Designing a minibinder against a bacterial RelE/ParE family toxin

The target is a bacterial type II toxin-antitoxin system toxin of the RelE/ParE family.

Target sequence: MSYNVIVSELARLDIEDAIEWYSAKQKGLGQKFLYTVKDCLKLLVINPLAYSKVYKEIRRVLTKKFSYALFYKIDRQEKLVTVYTVLHTSRNPELIGKRYNRFTE

Starting binder: SEEEEFLFYKFELEMFLDEANEQTGGDPRVKALIKKLEKVDSIEAIIELAEELLKIAKEKAKEDPKKEYFYTFFIGALEPLINKMKKYLQ

Predicted starting complex, target first:
Amino acid sequence: MSYNVIVSELARLDIEDAIEWYSAKQKGLGQKFLYTVKDCLKLLVINPLAYSKVYKEIRRVLTKKFSYALFYKIDRQEKLVTVYTVLHTSRNPELIGKRYNRFTE
Amino acid sequence: SEEEEFLFYKFELEMFLDEANEQTGGDPRVKALIKKLEKVDSIEAIIELAEELLKIAKEKAKEDPKKEYFYTFFIGALEPLINKMKKYLQ
């Protein structure tokens, strides 16, 4: 029933960068961001098929409070979700494709 | 708190402005909005700046076919932020 969720090295660095950015702006805000990401990861454990594709087989789930998106792909046979990047929704969408190509290499 | 929400929306708009500044190559109107954001003291003021940015993005989408895809996505991400702020005030 549930999926295993893996966060790629690139996505981990994206999350760390965001945490640093918010922490520099306000005490405790980076931790709130991290909790929001963890909530999204829990949603992907339960039903990663619930969220729309945005580029090829890549799907996107939005954080509730912060304007961030987790970009991921699903291996249904292995019941595996891989989050390959985490980006603020203001970012250039071409970056989604560039990071996907780099991740799949 | 209202102070926490104000700061949160200010920081979110800052990210939109920073990206717009990069993608427009430093458009003077975007740079002016960045400076104005430093001085805001209310969520209403943040909304006004966000709406100005939205107007610029819509103009750029029509003017620059090469970046229309970016501006379309940018507008689609900025509008929900504006609506969330407006809903918070209501």
């Amino acid at each position: 029933m549930s999926y295993n969720v893996i966060v790629s090295e690139l996505a981990r660095l994206d999350i760390e960068d965001a945490i640093e950015w918010y922490s520099a702006k306000q005490k405790g805000l980076g931790q709130k961001f991290l909790y929001t990401v963890k909530d999204c990861l829990k949603l992907l454990v339960i039903n990663p098929l619930a969220y729309s594709k945005v580029y090829k087989e890549i799907r996107r789930v939005l954080t509730k409070k912060f304007s961030y998106a987790l970009f991921y792909k699903i291996d249904r046979q292995e019941k595996l979700v891989t989050v390959y990047t985490v980006l603020h929704t203001s970012r250039n969408p071409e970056l989604i494709g560039k990071r996907y190509n780099r991740f799949t290499e | 708190s209202e102070e926490e929400e104000f700061l949160f929306y200010k920081f979110e708009l800052e990210m939109f402005l920073d990206e717009a500044n990069e993608q427009t190559g430093g458009d003077p109107r975007v740079k002016a909005l960045i400076k104005k954001l430093e001085k805001v003291d209310s969520i209403e003021a943040i909304i006004e700046l966000a709406e100005e940015l939205l107007k610029i993005a819509k103009e750029k989408a029509k003017e620059d076919p090469k970046k229309e895809y970016f501006y379309t996505f940018f507008i689609g991400a900025l509008e929900p932020l504006i609506n969330k702020m407006k809903k918070y005030l209501q």

All structures and binding outcomes here are computed predictions, with no affinity measurements behind them.

Variant 1. Once tyrosine 69 to arginine is introduced in the binder's fourth helix, the predicted interaction persists essentially unaltered. Tyr69 rests against the target's Pro93, whereas arginine only grazes it, which suggests that close packing here contributes little. The starting design remains the baseline, the best design so far, on which each variant is built.

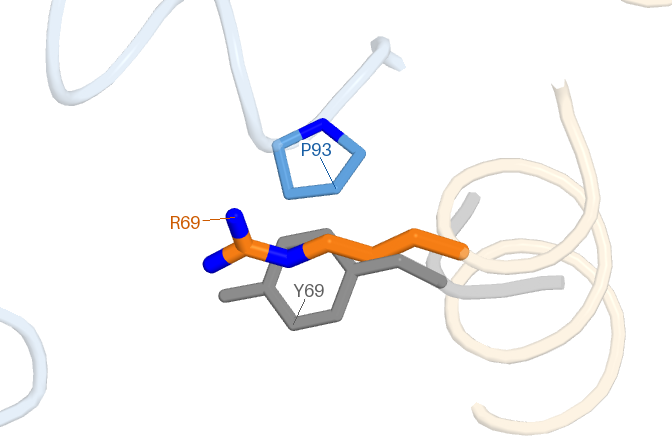
Tyrosine 69 to arginine beside the target's Pro93, with the old side chain gray, the new one orange and target residues blue. The close-ups each come from a single predicted structure, whose polar contacts are dashed; only those that persist from model to model count as bonds in the text.

Variant 2. When glutamate 4 to leucine, glutamate 19 to leucine and phenylalanine 73 to tyrosine are modeled together, the complex is greatly destabilized. In the baseline, binder Glu4 pairs with the target's Lys32, and Phe73 lies against its Pro93. Binder Glu19 forms a salt bridge with the target's Arg91 and a hydrogen bond to its Asn92 backbone. Leucine side chains can make neither kind of bond, a plausible cause, but the variant has no reliable pose to inspect. The baseline stands.

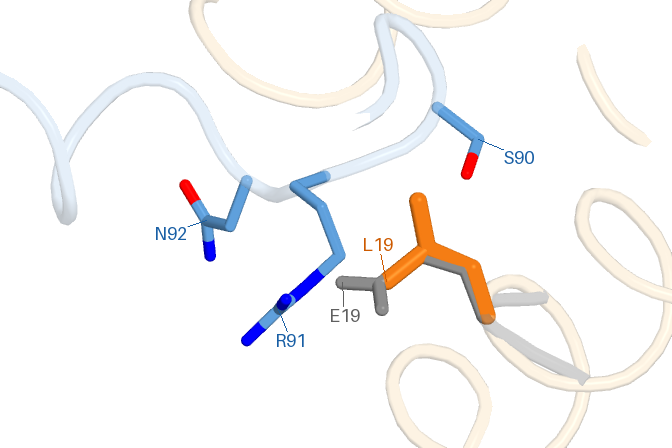
Glutamate 19 to leucine near the target's Ser90, Arg91 and Asn92, with the variant laid onto the baseline pose.

Variant 3. If leucine 7 to glutamate is applied to the first helix, binding is predicted to go down. Binder Leu7 only brushes the target's Gln26, and the variant cannot be placed with confidence. So faint a contact does not explain the loss. Leucine stays.

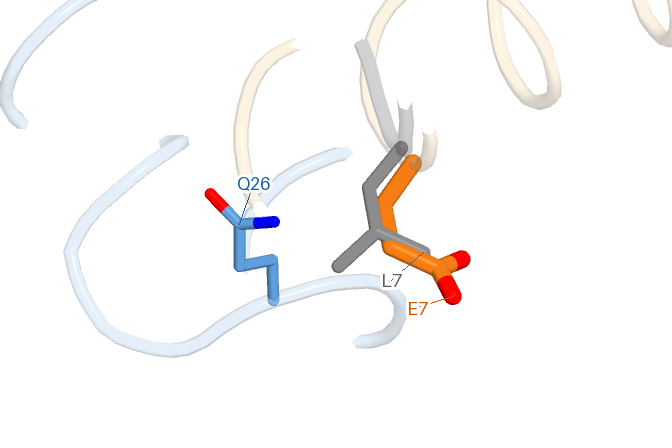
Leucine 7 to glutamate beside the target's Gln26.

Variant 4. For the variant with phenylalanine 11 to methionine and phenylalanine 73 to leucine, predicted affinity declines. Binder Phe11 lies against the target's Trp21, Lys25 and Leu29, and Phe73 against its Pro93. Both replacements are hydrophobic but lack a ring. With two mutations and an uncertain pose, we cannot assign the loss to either, and neither is kept.

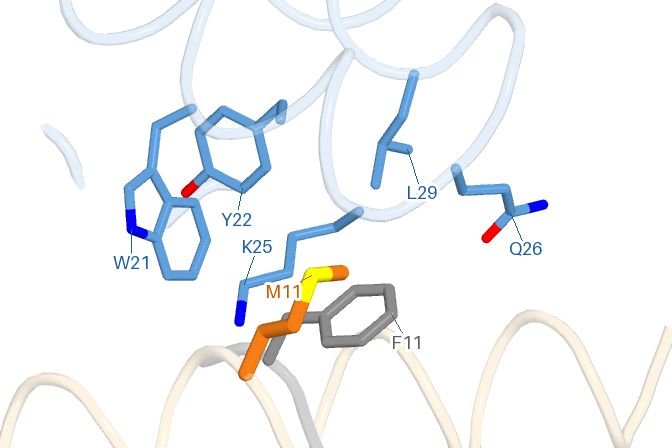
Phenylalanine 11 to methionine among the target's Trp21, Tyr22, Lys25, Gln26 and Leu29.

Variant 5. Combining glutamate 59 to aspartate, glutamate 68 to alanine and phenylalanine 73 to tyrosine seems to leave predicted affinity intact. Binder positions 59 and 68, in the third and fourth helices, make no steady target contact before or after. Tyr73 keeps its ring on the target's Pro93 and adds a hydrogen bond to its Arg60. A new bond need not bring a net gain, and the baseline is unchanged.

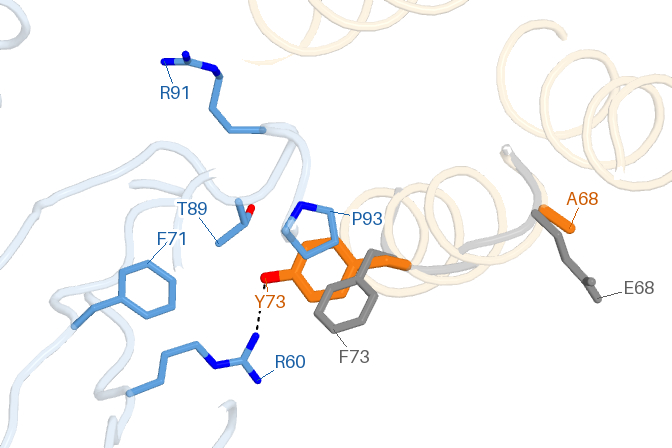
Phenylalanine 73 to tyrosine and glutamate 68 to alanine, with the target's Arg60, Phe71, Thr89, Arg91 and Pro93.

Variant 6. Once phenylalanine 74 to threonine is introduced, the predicted interaction weakens and the pose becomes uncertain. Binder Phe74 makes only glancing contact with the target's Ser90, too little to account for this. The ring may instead support the binder's own fold, which a small, beta-branched threonine would do poorly. Phenylalanine is retained.

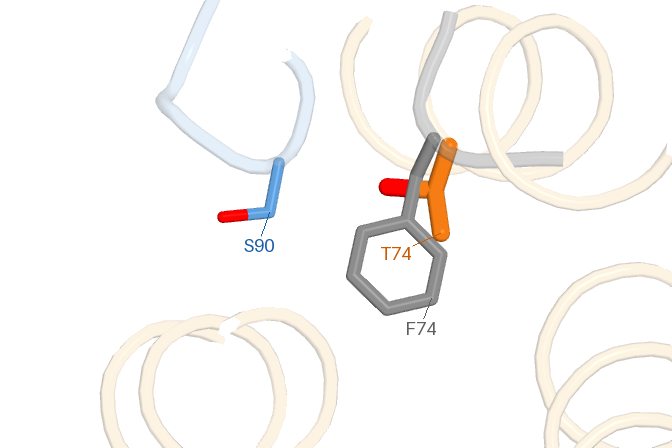
Phenylalanine 74 to threonine near the target's Ser90.

Variant 7. When phenylalanine 11 to glycine, threonine 24 to serine and phenylalanine 73 to tyrosine are modeled, the complex is stabilized. Gly11 gives up the ring's packing on the target's Trp21, Lys25 and Leu29, keeping just a trace of contact with Trp21. Binder position 24 stays off the interface, and Tyr73 still covers the target's Pro93. Elsewhere, binder Phe8 reaches the target's Leu29 and Glu4 gains packing and a backbone hydrogen bond with its Gln26, while binder Met15 leaves the target's Tyr68. Removing the bulky ring may let the first helix settle differently, though no mutation is isolated. All three enter the baseline.

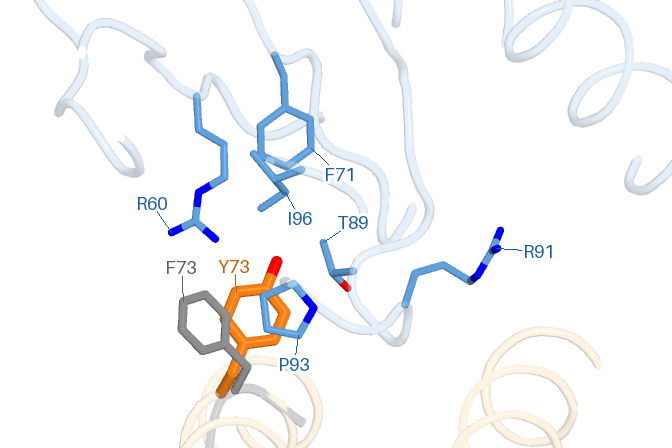
Phenylalanine 73 to tyrosine with the target's Arg60, Phe71, Thr89, Arg91, Pro93 and Ile96.

Variant 8. If alanine 77 to asparagine is applied to the fourth helix, binding is predicted to go up. Alanine simply sits against the target's Thr89. Asparagine preserves that contact and hydrogen bonds to the target's Arg60 and Thr89 backbone, probably because its short amide can both accept and donate. Binder Tyr73 now also bonds to Arg60 and Phe16 reaches Thr89, although Met15 loses the target's Tyr22. This single mutation earns the credit and joins the baseline.

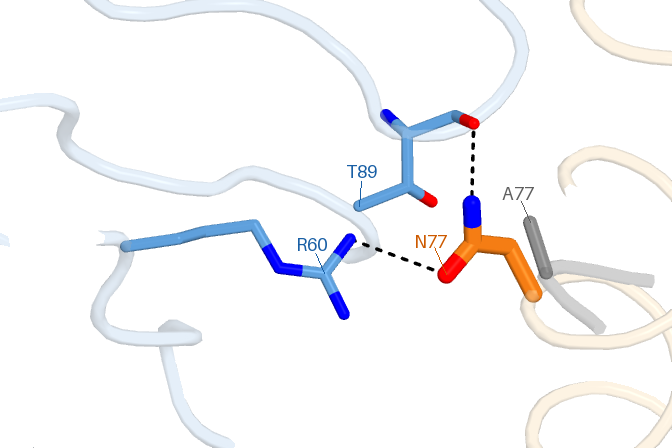
Alanine 77 to asparagine with the target's Arg60 and Thr89.

Variant 9. For tyrosine 69 to arginine, now on the updated baseline, predicted affinity holds steady. This time arginine lies against the target's Pro93 just as tyrosine does, presumably using the nonpolar stretch of its side chain. Together with variant 1, this suggests that the position does not require a ring. Tyr69 stays.

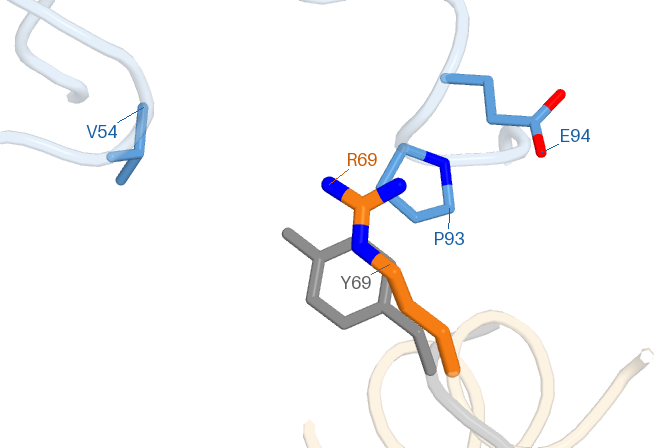
Tyrosine 69 to arginine with the target's Val54, Pro93 and Glu94.

Variant 10. Pairing lysine 10 to alanine with lysine 84 to glutamine seems to enhance predicted affinity. Binder position 10 has no steady target contact with either residue. Binder Lys84 only skims the target's Thr63, Lys65 and Phe66, whereas Gln84 nestles against Lys65 and hydrogen bonds to its backbone. A neutral amide may suit this lysine-rich stretch better than another positive charge, but alanine could also help by favoring the helix. Both mutations are carried forward.

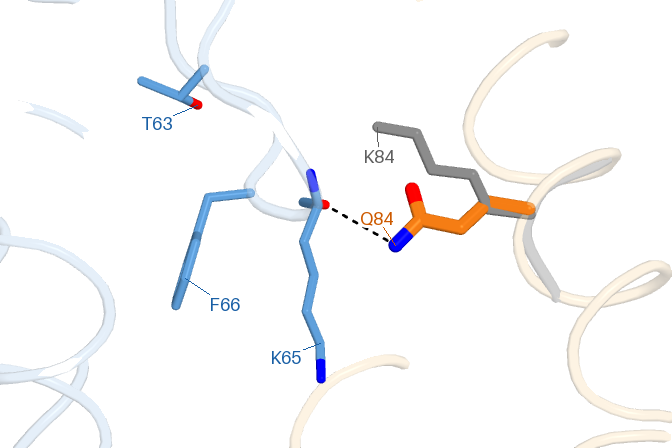
Lysine 84 to glutamine with the target's Thr63, Lys65 and Phe66.

Variant 11. Once asparagine 77 to proline is introduced, the predicted interaction weakens sharply. Proline still touches the target's Thr89 but loses the hydrogen bonds to Arg60 and the Thr89 backbone. Binder Met15 also loses its backbone bond to the target's Ser90, and Phe16 leaves Thr89. Alanine lacks a polar side chain too, so proline may do additional harm by distorting the fourth helix. Asn77 is kept.

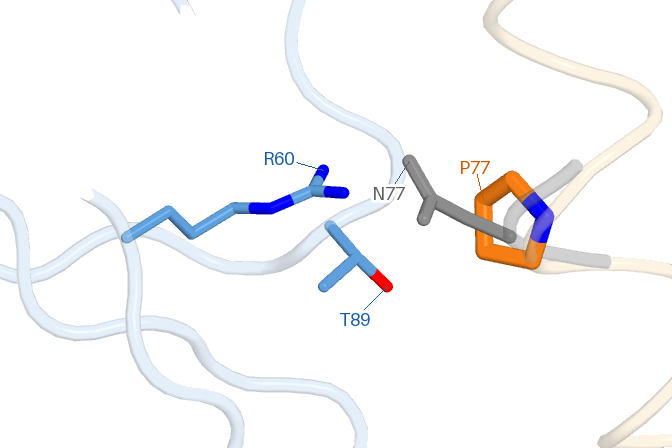
Asparagine 77 to proline with the target's Arg60 and Thr89.

Variant 12. When glutamate 5 to proline, phenylalanine 16 to tryptophan and phenylalanine 70 to tyrosine are modeled, the complex is severely destabilized, leaving no trustworthy pose. Binder Glu5 has a salt bridge to the target's Lys65, which proline cannot make. Binder Phe16 fits against the target's His88, Thr89 and Ser90, and Phe70 against its Asn92 and Pro93. Larger rings might crowd these sites, but the effects cannot be separated. The baseline stands.

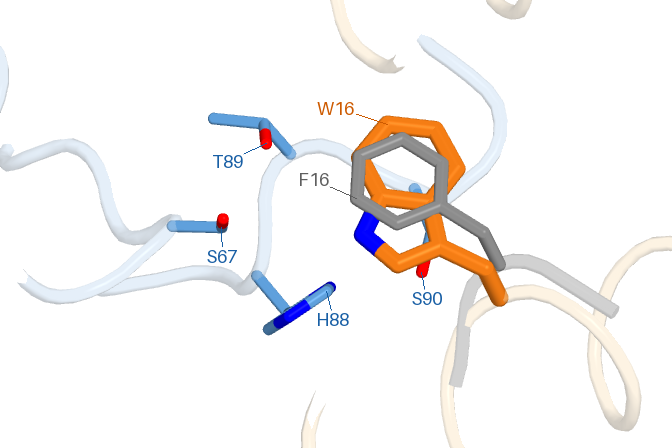
Phenylalanine 16 to tryptophan with the target's Ser67, His88, Thr89 and Ser90.

Variant 13. If glutamate 4 to leucine and glutamate 12 to tyrosine are applied, binding is predicted to fall steeply. Binder Glu4 lies against the target's Gln26. Binder Glu12 hydrogen bonds to the target's Tyr22, Ser67 and His88, including the Ser67 backbone. A bulky phenol is unlikely to reproduce the carboxylate's network, although the pose is unresolved and Leu4 may share the blame. Both glutamates stay.

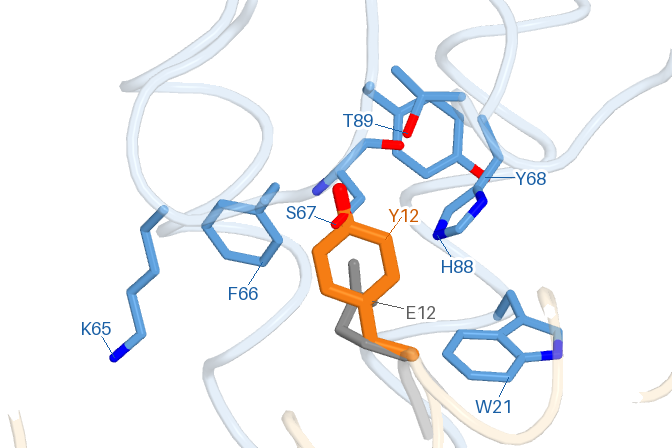
Glutamate 12 to tyrosine near the target's Ser67, Tyr68 and His88, with the variant laid onto the baseline pose.

Variant 14. For the variant with glutamate 5 to lysine, phenylalanine 16 to tyrosine and glutamate 19 to arginine, predicted affinity declines drastically. Binder Glu5 and Glu19 pair with the target's Lys65 and Arg91, so reversing their charges probably turns attraction into repulsion. Tyr16 also adds a hydroxyl to the ring that lies along the target's His88 to Ser90. No dependable pose emerges to distinguish these effects, and none of the mutations is kept.

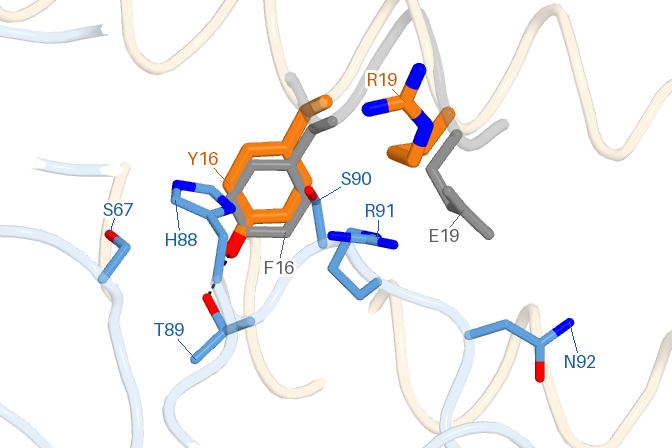
Phenylalanine 16 to tyrosine and glutamate 19 to arginine, with the target's Ser67 and His88 through Asn92.

Variant 15. Combining glutamate 4 to methionine with phenylalanine 8 to tyrosine seems to diminish predicted affinity greatly. Binder Met4 spreads across the target's Gln26, Leu29 and Lys32 but loses the backbone bond to Gln26, which binder Leu7 now contacts. Binder Tyr8 keeps the target's Phe66 and bonds to its backbone, yet gives up Phe8's packing on Tyr22, Leu29 and Lys65. Farther away, binder Phe16, Phe70 and Asn77 lose their links to the target's Thr89, Pro93 and Arg60, respectively. The local gains may come at the cost of shifting the whole binder. The baseline is retained.

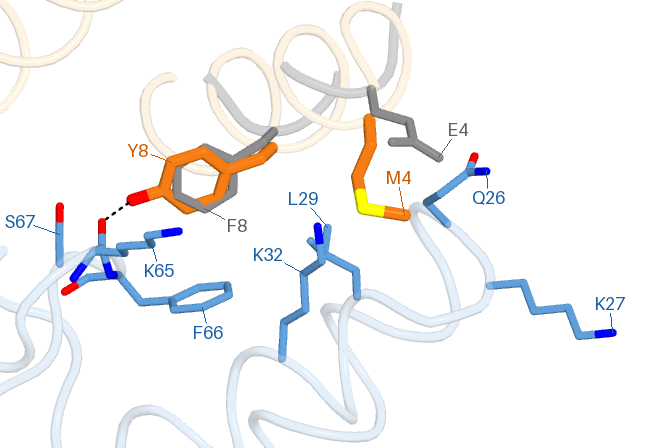
Phenylalanine 8 to tyrosine and glutamate 4 to methionine, with the target's Gln26, Leu29, Lys32, Lys65 and Phe66.

Variant 16. Once glutamate 4 to isoleucine, methionine 15 to serine and leucine 81 to serine are introduced, the predicted interaction weakens markedly and the pose is in doubt. Binder Met15 lies among the target's Trp21, Tyr22 and His88, an aromatic surface that a small, polar serine would probably leave uncovered. Binder Glu4 contacts the target's Gln26, and Leu81 scarcely meets its Ser67. Any of the mutations could contribute, and the baseline stands.

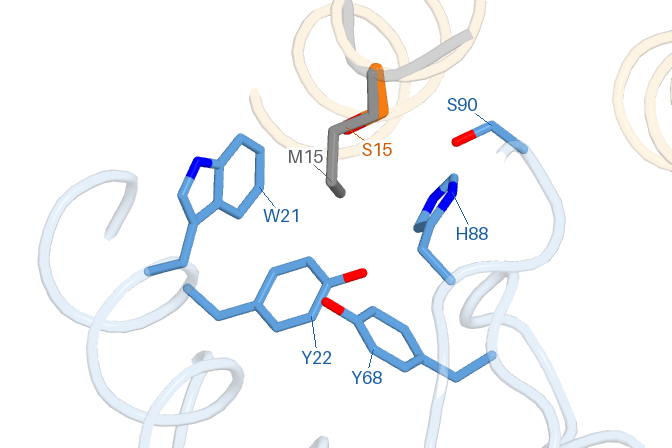
Methionine 15 to serine near the target's Trp21, Tyr22, Tyr68, His88 and Ser90, with the variant laid onto the baseline pose.

The best design overall is variant 10, which carries Ala10, Gly11, Ser24, Tyr73, Asn77 and Gln84. It has a confidently modeled interface and is predicted to bind far better than the starting design.

Final binder: SEEEEFLFYAGELEMFLDEANEQSGGDPRVKALIKKLEKVDSIEAIIELAEELLKIAKEKAKEDPKKEYFYTYFIGNLEPLINQMKKYLQ

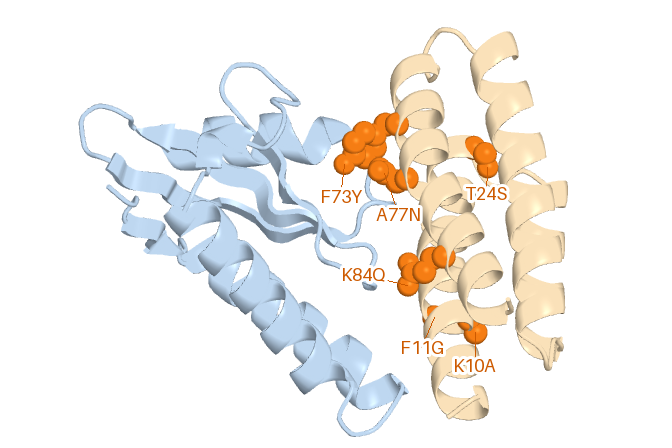
The final complex, with the target pale blue, the binder pale orange and side chains that differ from the start as orange spheres.

The predictions favor a first helix that combines nonpolar packing with well-placed acids. Binder Phe8 covers the target's Tyr22, Leu29 and Phe66, Met15 meets its Trp21, Tyr22 and His88, and Phe16 lies along His88 to Ser90. Binder glutamates 5, 14 and 19 pair with the target's Lys65, Lys25 and Arg91. Binder Glu12 bonds to the target's Tyr22, Ser67 and His88, Glu4 to its Gln26, and Gln23 to its Asn92. Position 11 can do without a large side chain.

On the fourth helix, the predictions favor the rings of Phe70 and Tyr73 against the target's Pro93, while position 69 accepts tyrosine or arginine. Neutral amides suit the polar sites, with binder Asn77 bridging the target's Arg60 and Thr89 and Gln84 meeting its Lys65 backbone. Asn77 is the only gain traced to a single mutation.

The predictions disfavor proline at binder position 77, glutamate at 7 and threonine at 74. On evidence from combined mutations only, they also argue against replacing glutamates 4, 5, 12 and 19, enlarging the rings at 8, 16 and 70, or shrinking Met15.